The target was a bacteriocin from Streptococcus.

Target sequence: MIKSNLYKKVYKIVYIIDFSELEQEPLFNNKFQEIGEWFTNSGKRWICSSILSPDDFKSYILKNVKITDGAKIKFFKDYFPISTNSEIEF

Starting binder sequence: QKFSEDDYKFARSYFRIKYYADDPYLSDFDLKIISKNAYDLAKKVKNKEIIKKLVDFLEENKGSRFYFLYKKLEPLLN

A model of the two together, with the target as the first chain:
Amino acid sequence: MIKSNLYKKVYKIVYIIDFSELEQEPLFNNKFQEIGEWFTNSGKRWICSSILSPDDFKSYILKNVKITDGAKIKFFKDYFPISTNSEIEF
Amino acid sequence: QKFSEDDYKFARSYFRIKYYADDPYLSDFDLKIISKNAYDLAKKVKNKEIIKKLVDFLEENKGSRFYFLYKKLEPLLN
């Protein structure tokens, strides 16, 4: 019996974290590198491609940012397949 | 540094291309849509250095079905 290797794709979600309602933007923590690839990690919006589920991503960020008002942080996800306007708040 | 809305849309295009870059099952139609969207956004972005992220990725991925986009994007850096 010969077992073949098939093409595999690791499911990823593009996350956007919006800090625009905060008085002070958080500082990026180097440990955040462990959950994905970051396109932007400063300013009012951070963008990350991650294998974490939406709930796990949100929980991780809220636990590790040093912000007293986490309720003002908004989270958006953008799925694959193709859509240019599909970001969804969670 | 401040990113425009088009810059953020480009970031999503960047990750979408990386996600599909080595996918042999992506349709030719979807390949064209993703590629056209990325090129159109690249012409609108305020922050031109973000285009370099995609150009560098494509330069290292000559086998990708998206590689033709390298020749269209690379001139936008100059």

All structures and effects on binding described here came from a prediction model, not from laboratory measurements.

The first variant made the binder replacements E5->S, F15->Y and I50->A, and was predicted to bind more weakly than its parent, the starting design, which was kept. Serine gave up the salt bridge from E5 to target R45. In a shifted pose, Y15 hydrogen-bonded to the backbone of target E37, F39 and S49 but lost phenylalanine's packing against I47 and F80, while A50 still met target F39. The new hydrogen bonds apparently did not offset the losses.

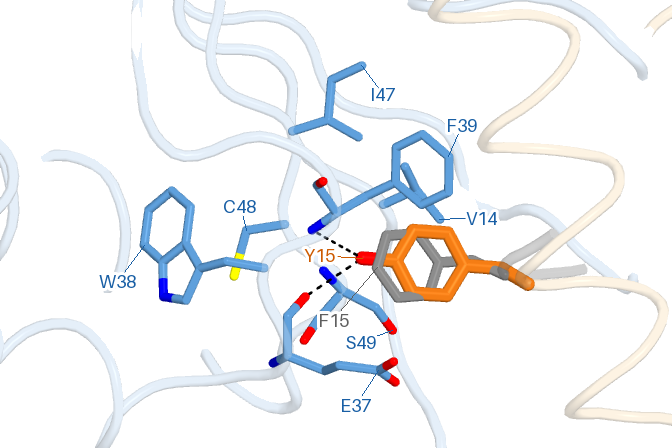
Binder F15->Y near target V14, E37, F39, I47 and S49, with the old side chain gray, the new one orange and target residues blue. Each close-up shows one of several predicted models, with close polar atoms joined by dashes; some don't hold up in repeat predictions, and the text doesn't count them.

With R16->V and K53->M, computed binding went down sharply, and the model could not place the binder reliably. In the parent, R16 formed a salt bridge with target D78 and K53 lay against target F39. Two positive charges went at once, so neither loss could be singled out.

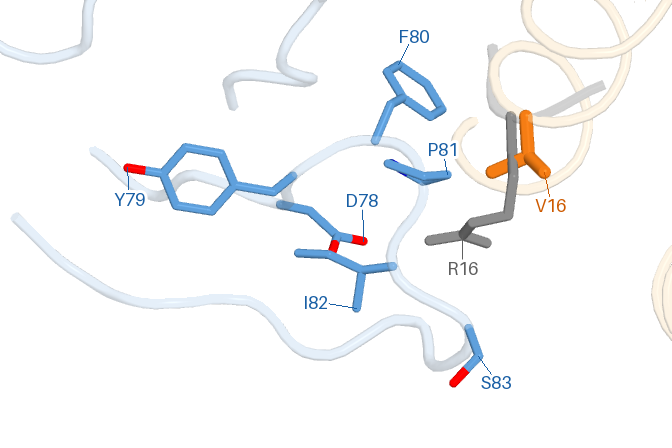
Binder R16->V near target D78, F80, P81 and I82.

The combination of F15->E, D23->M and Y25->M was predicted to be severely damaging and left the binding mode uncertain. Glutamate brought a charge to a site among the target's nonpolar V14, F39, I47 and F80, and beside its acidic E37, probably a poor match. The methionines replaced two loop residues that leaned on target Y7, and D23 had also paired with target K9.

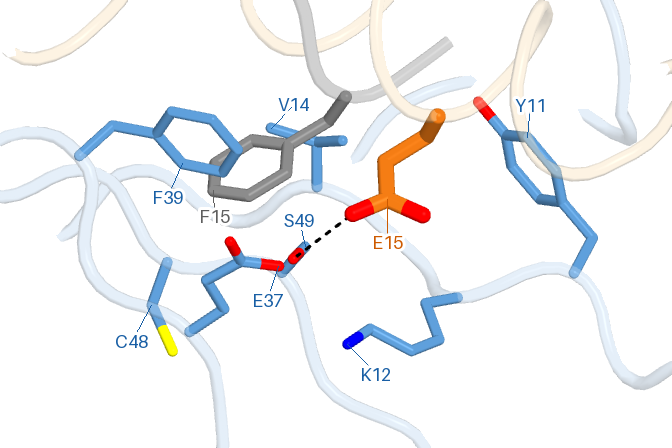
Binder F15->E near target V14, E37, F39 and S49.

A variant carrying Y8->Q and D30->A was predicted to bind far more weakly, with no dependable pose. The Y8 ring had rested on target R45 and I47, and D30 on target I82. Both replacements offered less surface for packing, a plausible reason for the loss.

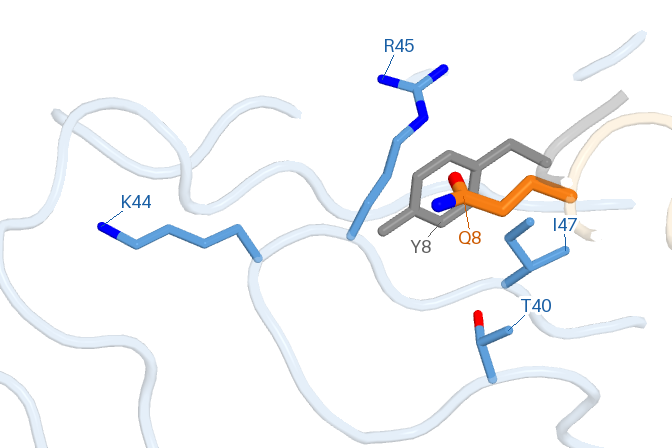
Binder Y8->Q near target T40, K44, R45 and I47.

Computed binding went up with D7->Y and L41->V, and this variant became the parent. Binder D7 had made no lasting contact, whereas tyrosine reached target F39 and T40. Binder F10 also gained contact with target F39, although the bridge from E5 to target R45 lapsed. Position 41 stayed off the target, making the added ring the likelier contributor, though it was not tested alone.

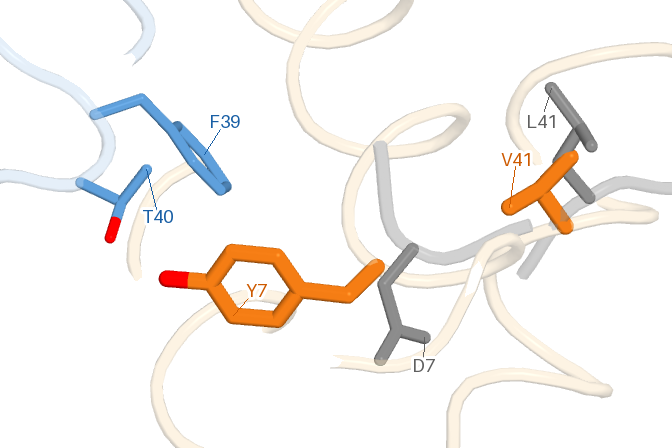
Binder D7->Y and L41->V, shown with target F39 and T40.

Replacing Y7->L and Y19->Q was predicted to be damaging, so the parent stayed. Leucine kept contact with target F39 and traded T40 for I47. The larger change was at binder position 19, where tyrosine had packed against target K9, Y11, K12 and F80 and made a backbone hydrogen bond to K9. Glutamine only grazed this area, suggesting that a flexible polar chain was a poor substitute for the ring.

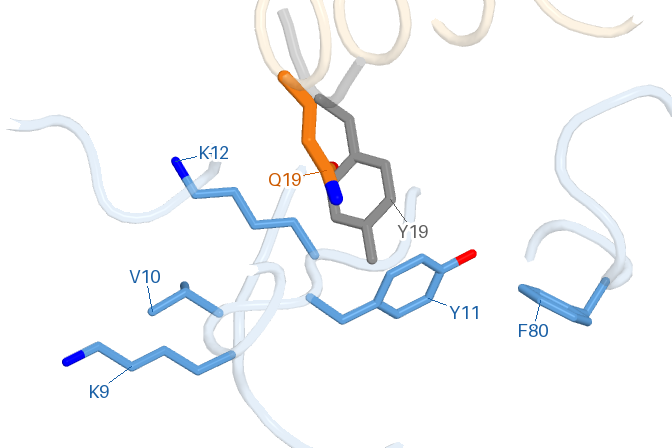
Binder Y19->Q near target K9, Y11, K12 and F80.

The pair E5->Q and R16->Y lowered computed binding. Position 5 had little contact before or after. Y16 still lay against target F80 but lacked arginine's salt bridge to D78 and hydrogen bond to the P81 backbone. Binder D30 and I34 also lost hold of target I82, so the ring may have disturbed the fit along this target loop.

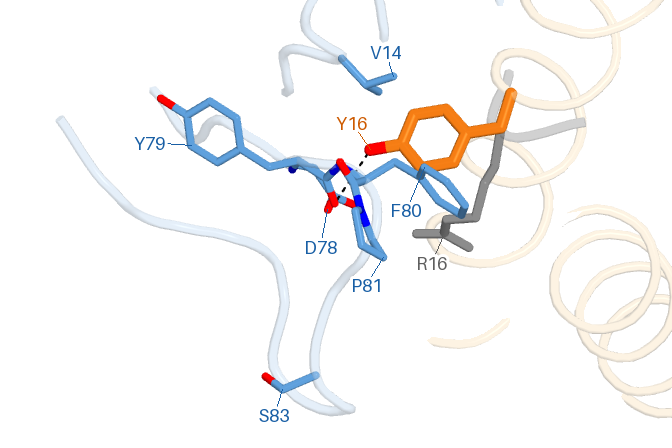
Binder R16->Y near target D78, F80, P81 and S83.

Together, Q1->S, F3->L and R12->N were predicted to weaken binding greatly. The first two removed only glancing contacts. Binder R12, however, had formed salt bridges with both D78 and E87 of the target, and asparagine offered only hydrogen bonds to D78 and N85. Losing a long, positive side chain between two acids was the most plausible cause.

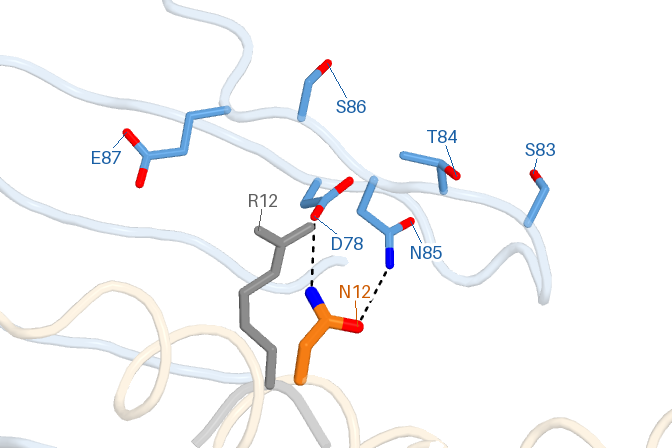
Binder R12->N near target D78, N85 and E87.

The variant with Y19->M and I34->W was predicted to bind more weakly and was set aside. Methionine preserved much of tyrosine's contact, including the backbone hydrogen bond, but no longer packed against target K9. Tryptophan lost the contact that I34 had made with target I82, and binder D30 lost it too. A larger hydrophobic side chain thus did not guarantee more packing.

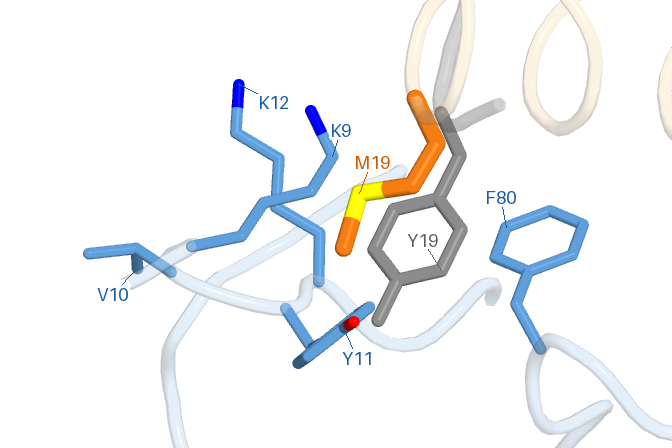
Binder Y19->M near target K9, Y11, K12 and F80.

Combining Y7->D with F15->Y sent computed binding steeply down, and no trustworthy pose emerged. The first replacement withdrew the ring from target F39 and T40. The second added a hydroxyl where F15 sat against target V14, E37, F39, S49 and F80. Tyrosine at position 15 had now appeared in two setbacks, though never alone.

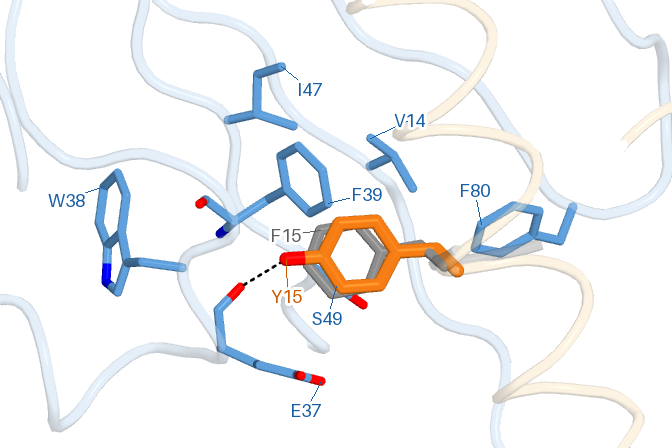
Binder F15->Y near target V14, E37, F39, S49 and F80.

The replacements F15->T, R16->A and V41->L were predicted to be strongly advantageous, and this variant became the parent. The small T15 packed against target V14, F39 and I47. A16 gave up arginine's bridge to target D78 and merely brushed P81, while the restored L41 came just within reach of target T84.

The binder also shifted. Its F3 met target S42 and G43 and its E5 regained target R45, while its Y7 and F10 left target F39. Trimming two large neighboring side chains may have let the first helix settle differently, though no single replacement could be credited. The arginine at position 16 was evidently dispensable in this pose.

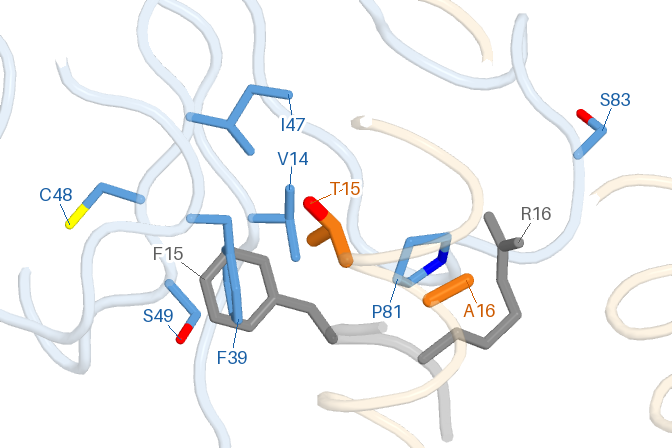
Binder F15->T and R16->A near target V14, F39, I47 and P81.

With Y19->Q and Y20->I, the binder was predicted to bind much more weakly and could not be positioned with confidence. In the new parent, Y19 packed against target V14 and P81 and hydrogen-bonded to the K12 backbone, while Y20 covered target P81 and I82. Removing both rings probably stripped much of the cover from this nonpolar patch.

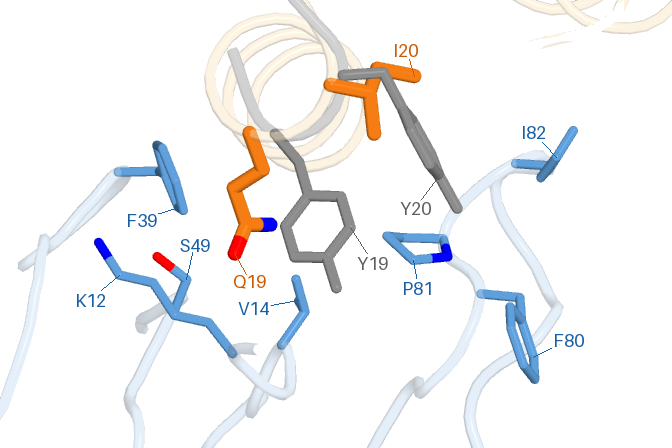
Binder Y19->Q and Y20->I, overlaid on the parent's pose, near target K12, V14, P81 and I82.

Computed binding fell heavily after E5->S and Y14->V, leaving the pose unresolved. Binder E5 had formed salt bridges with target K44 and R45, and Y14 had lain against target F39. Serine could not supply the charge, and valine had much less reach than the ring, so either could have contributed.

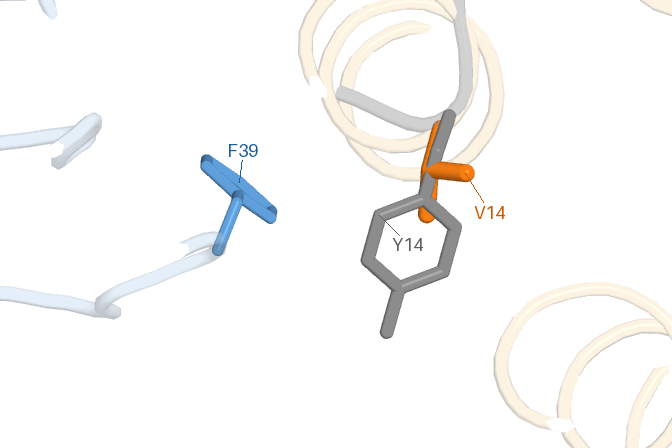
Binder Y14->V, overlaid on the parent's pose, beside target F39.

Introducing T15->W and I33->Y was predicted to be highly damaging, and no reliable complex was obtained. Both put large rings in place of compact, branched side chains, with T15 having sat against target V14, F39 and I47, and I33 against target I82. Crowding was a reasonable guess, particularly since the parent's pose had arisen when position 15 shrank.

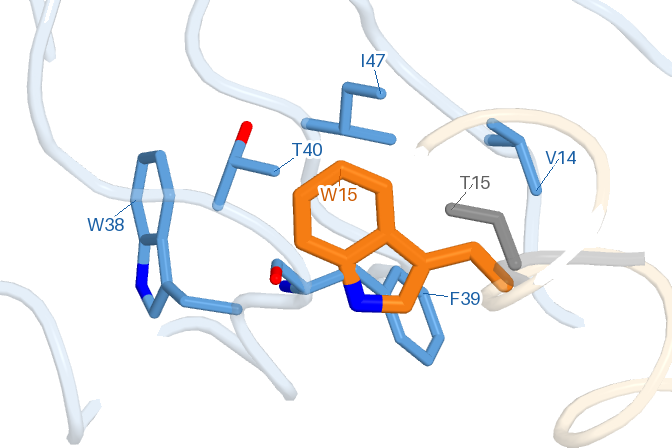
Binder T15->W, overlaid on the parent's pose, near target V14, F39 and I47.

The variant bearing Y19->F and F29->K was predicted to bind more tightly and took over as the parent. Phenylalanine lost the hydrogen bond to the backbone of target K12, but kept V14 and P81 and added S49. This suggested that the ring mattered more than its hydroxyl. Binder position 29 had no persistent contact in either form, so any contribution from lysine was not explained by the interface.

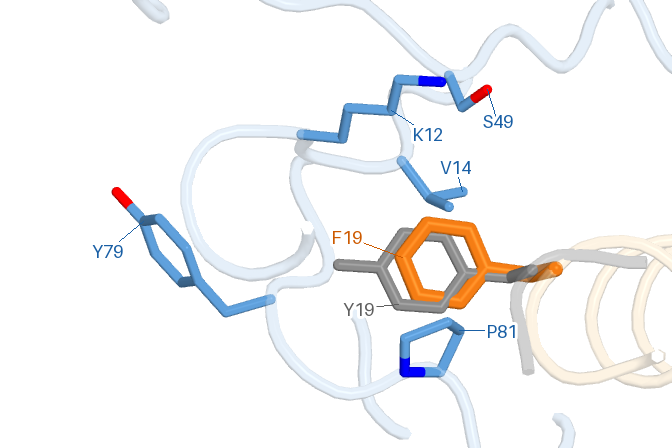
Binder Y19->F near target K12, V14, S49 and P81.

A large drop in computed binding followed Y8->E and N37->T, and the binder's placement became uncertain. Y8 had packed along target R45 and hydrogen-bonded to the backbone of target K44, whereas N37 only skimmed target S83 and T84. Glutamate might seem suited to those basic neighbors, but the result hinted that tyrosine's shape and reach counted for more.

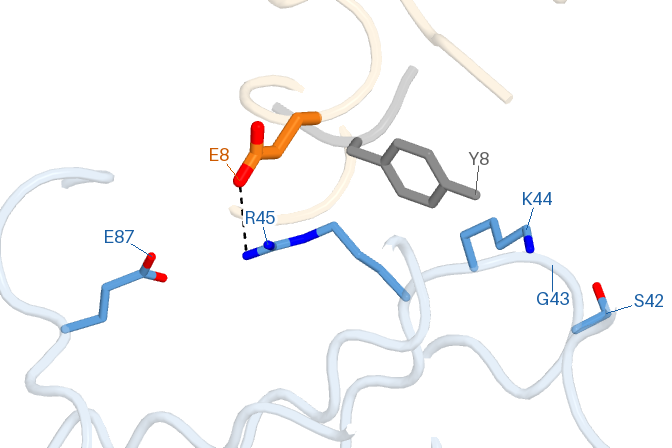
Binder Y8->E near target G43, K44 and R45.

The pairing of E5->S with A16->F was predicted to be very damaging and gave no convincing pose. Serine again removed the bridge to target R45. Phenylalanine added bulk where alanine had lightly touched target P81 and I82, and may not have fitted against that loop.

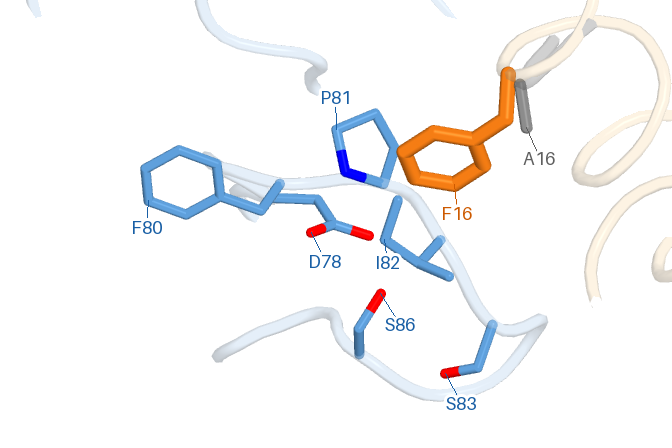
Binder A16->F, overlaid on the parent's pose, near target F80, P81 and I82.

For Y14->F, L26->Q and N37->L, computed binding went far down, with no settled pose. Binder Y14 had packed against target F39, as phenylalanine should also be able to do. L26 had only slight contact with target I82, as did N37 with target S83 and T84. These contacts did not account for so large a loss.

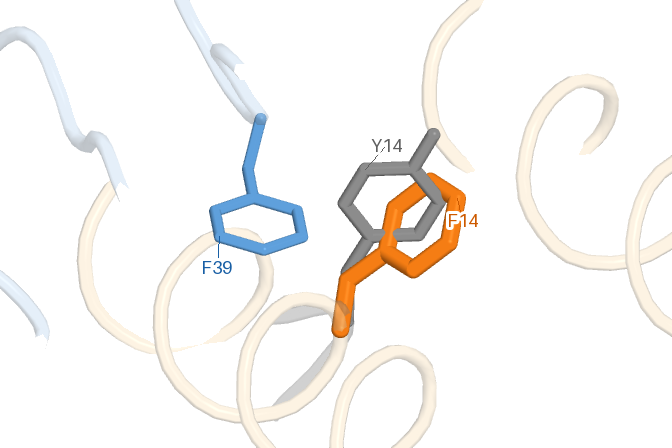
Binder Y14->F, overlaid on the parent's pose, beside target F39.

The binder replacements Y20->F and K44->I gave a variant predicted to bind far more weakly, and the parent was retained. The pose shifted, with F20 lying against target F80 instead of P81 and I82. Binder F3 left target S42 and G43, and Y8 lost its hydrogen bond to the target backbone. Binder position 44 made no stable contact either way. The hydroxyl of Y20 may have helped set the pose, although no hydrogen bond from it to the target was seen.

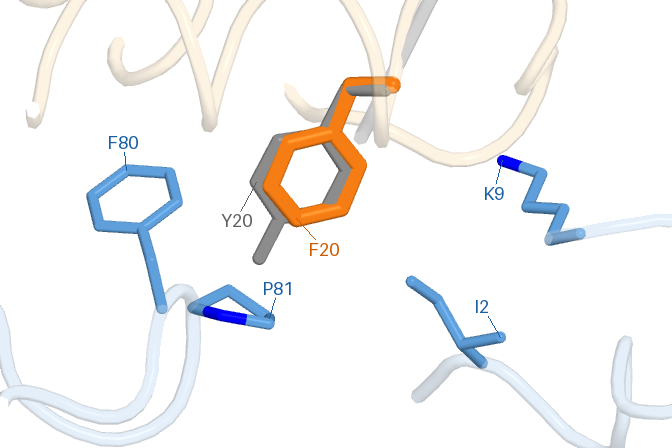
Binder Y20->F near target K9, F80 and P81, with the parent overlaid on the new pose.

The best design overall was the parent that emerged from Y19->F and F29->K. It also carried D7->Y, F15->T and R16->A, with position 41 back at leucine. It had a confidently modelled interface and was predicted to bind far more tightly than the starting design.

Final binder sequence: QKFSEDYYKFARSYTAIKFYADDPYLSDKDLKIISKNAYDLAKKVKNKEIIKKLVDFLEENKGSRFYFLYKKLEPLLN

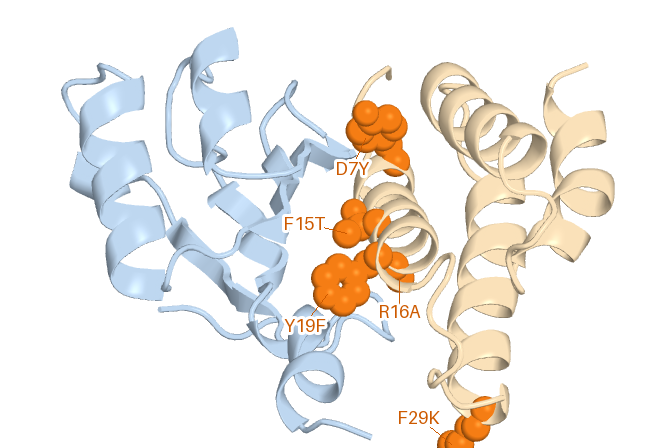
The final complex, with the target pale blue, the binder pale orange and side chains that differ from the start shown as orange spheres.

The predictions favored a binder whose first helix covered the target's nonpolar surface with a mix of small residues and rings. Position 15 did best as a compact threonine against target V14, F39 and I47, with alanine beside it at 16. The rings were Y14 on target F39, F19 on V14, S49 and P81, Y20 on P81 and I82, and Y8 along R45. Binder F3 rested on target S42 and G43, while D30, I33 and I34 of the second helix gathered around target I82. Binder Y7 arrived with a predicted gain but was not among the final contacts.

Around this core, the favored design matched charges, pairing binder R12 with target D78 and E87, binder E5 with target R45, binder K18 with target E37, and binder D23 with target K9. The predictions argued against glutamate or large rings at 15, rings at 16, bulky aromatics at 33 and 34, loss of the ring at 19, removal of the charges at 5 and 12, and replacement of the tyrosines at 8, 14 and 20. Because every variant combined replacements, these preferences applied most firmly to the combinations tried.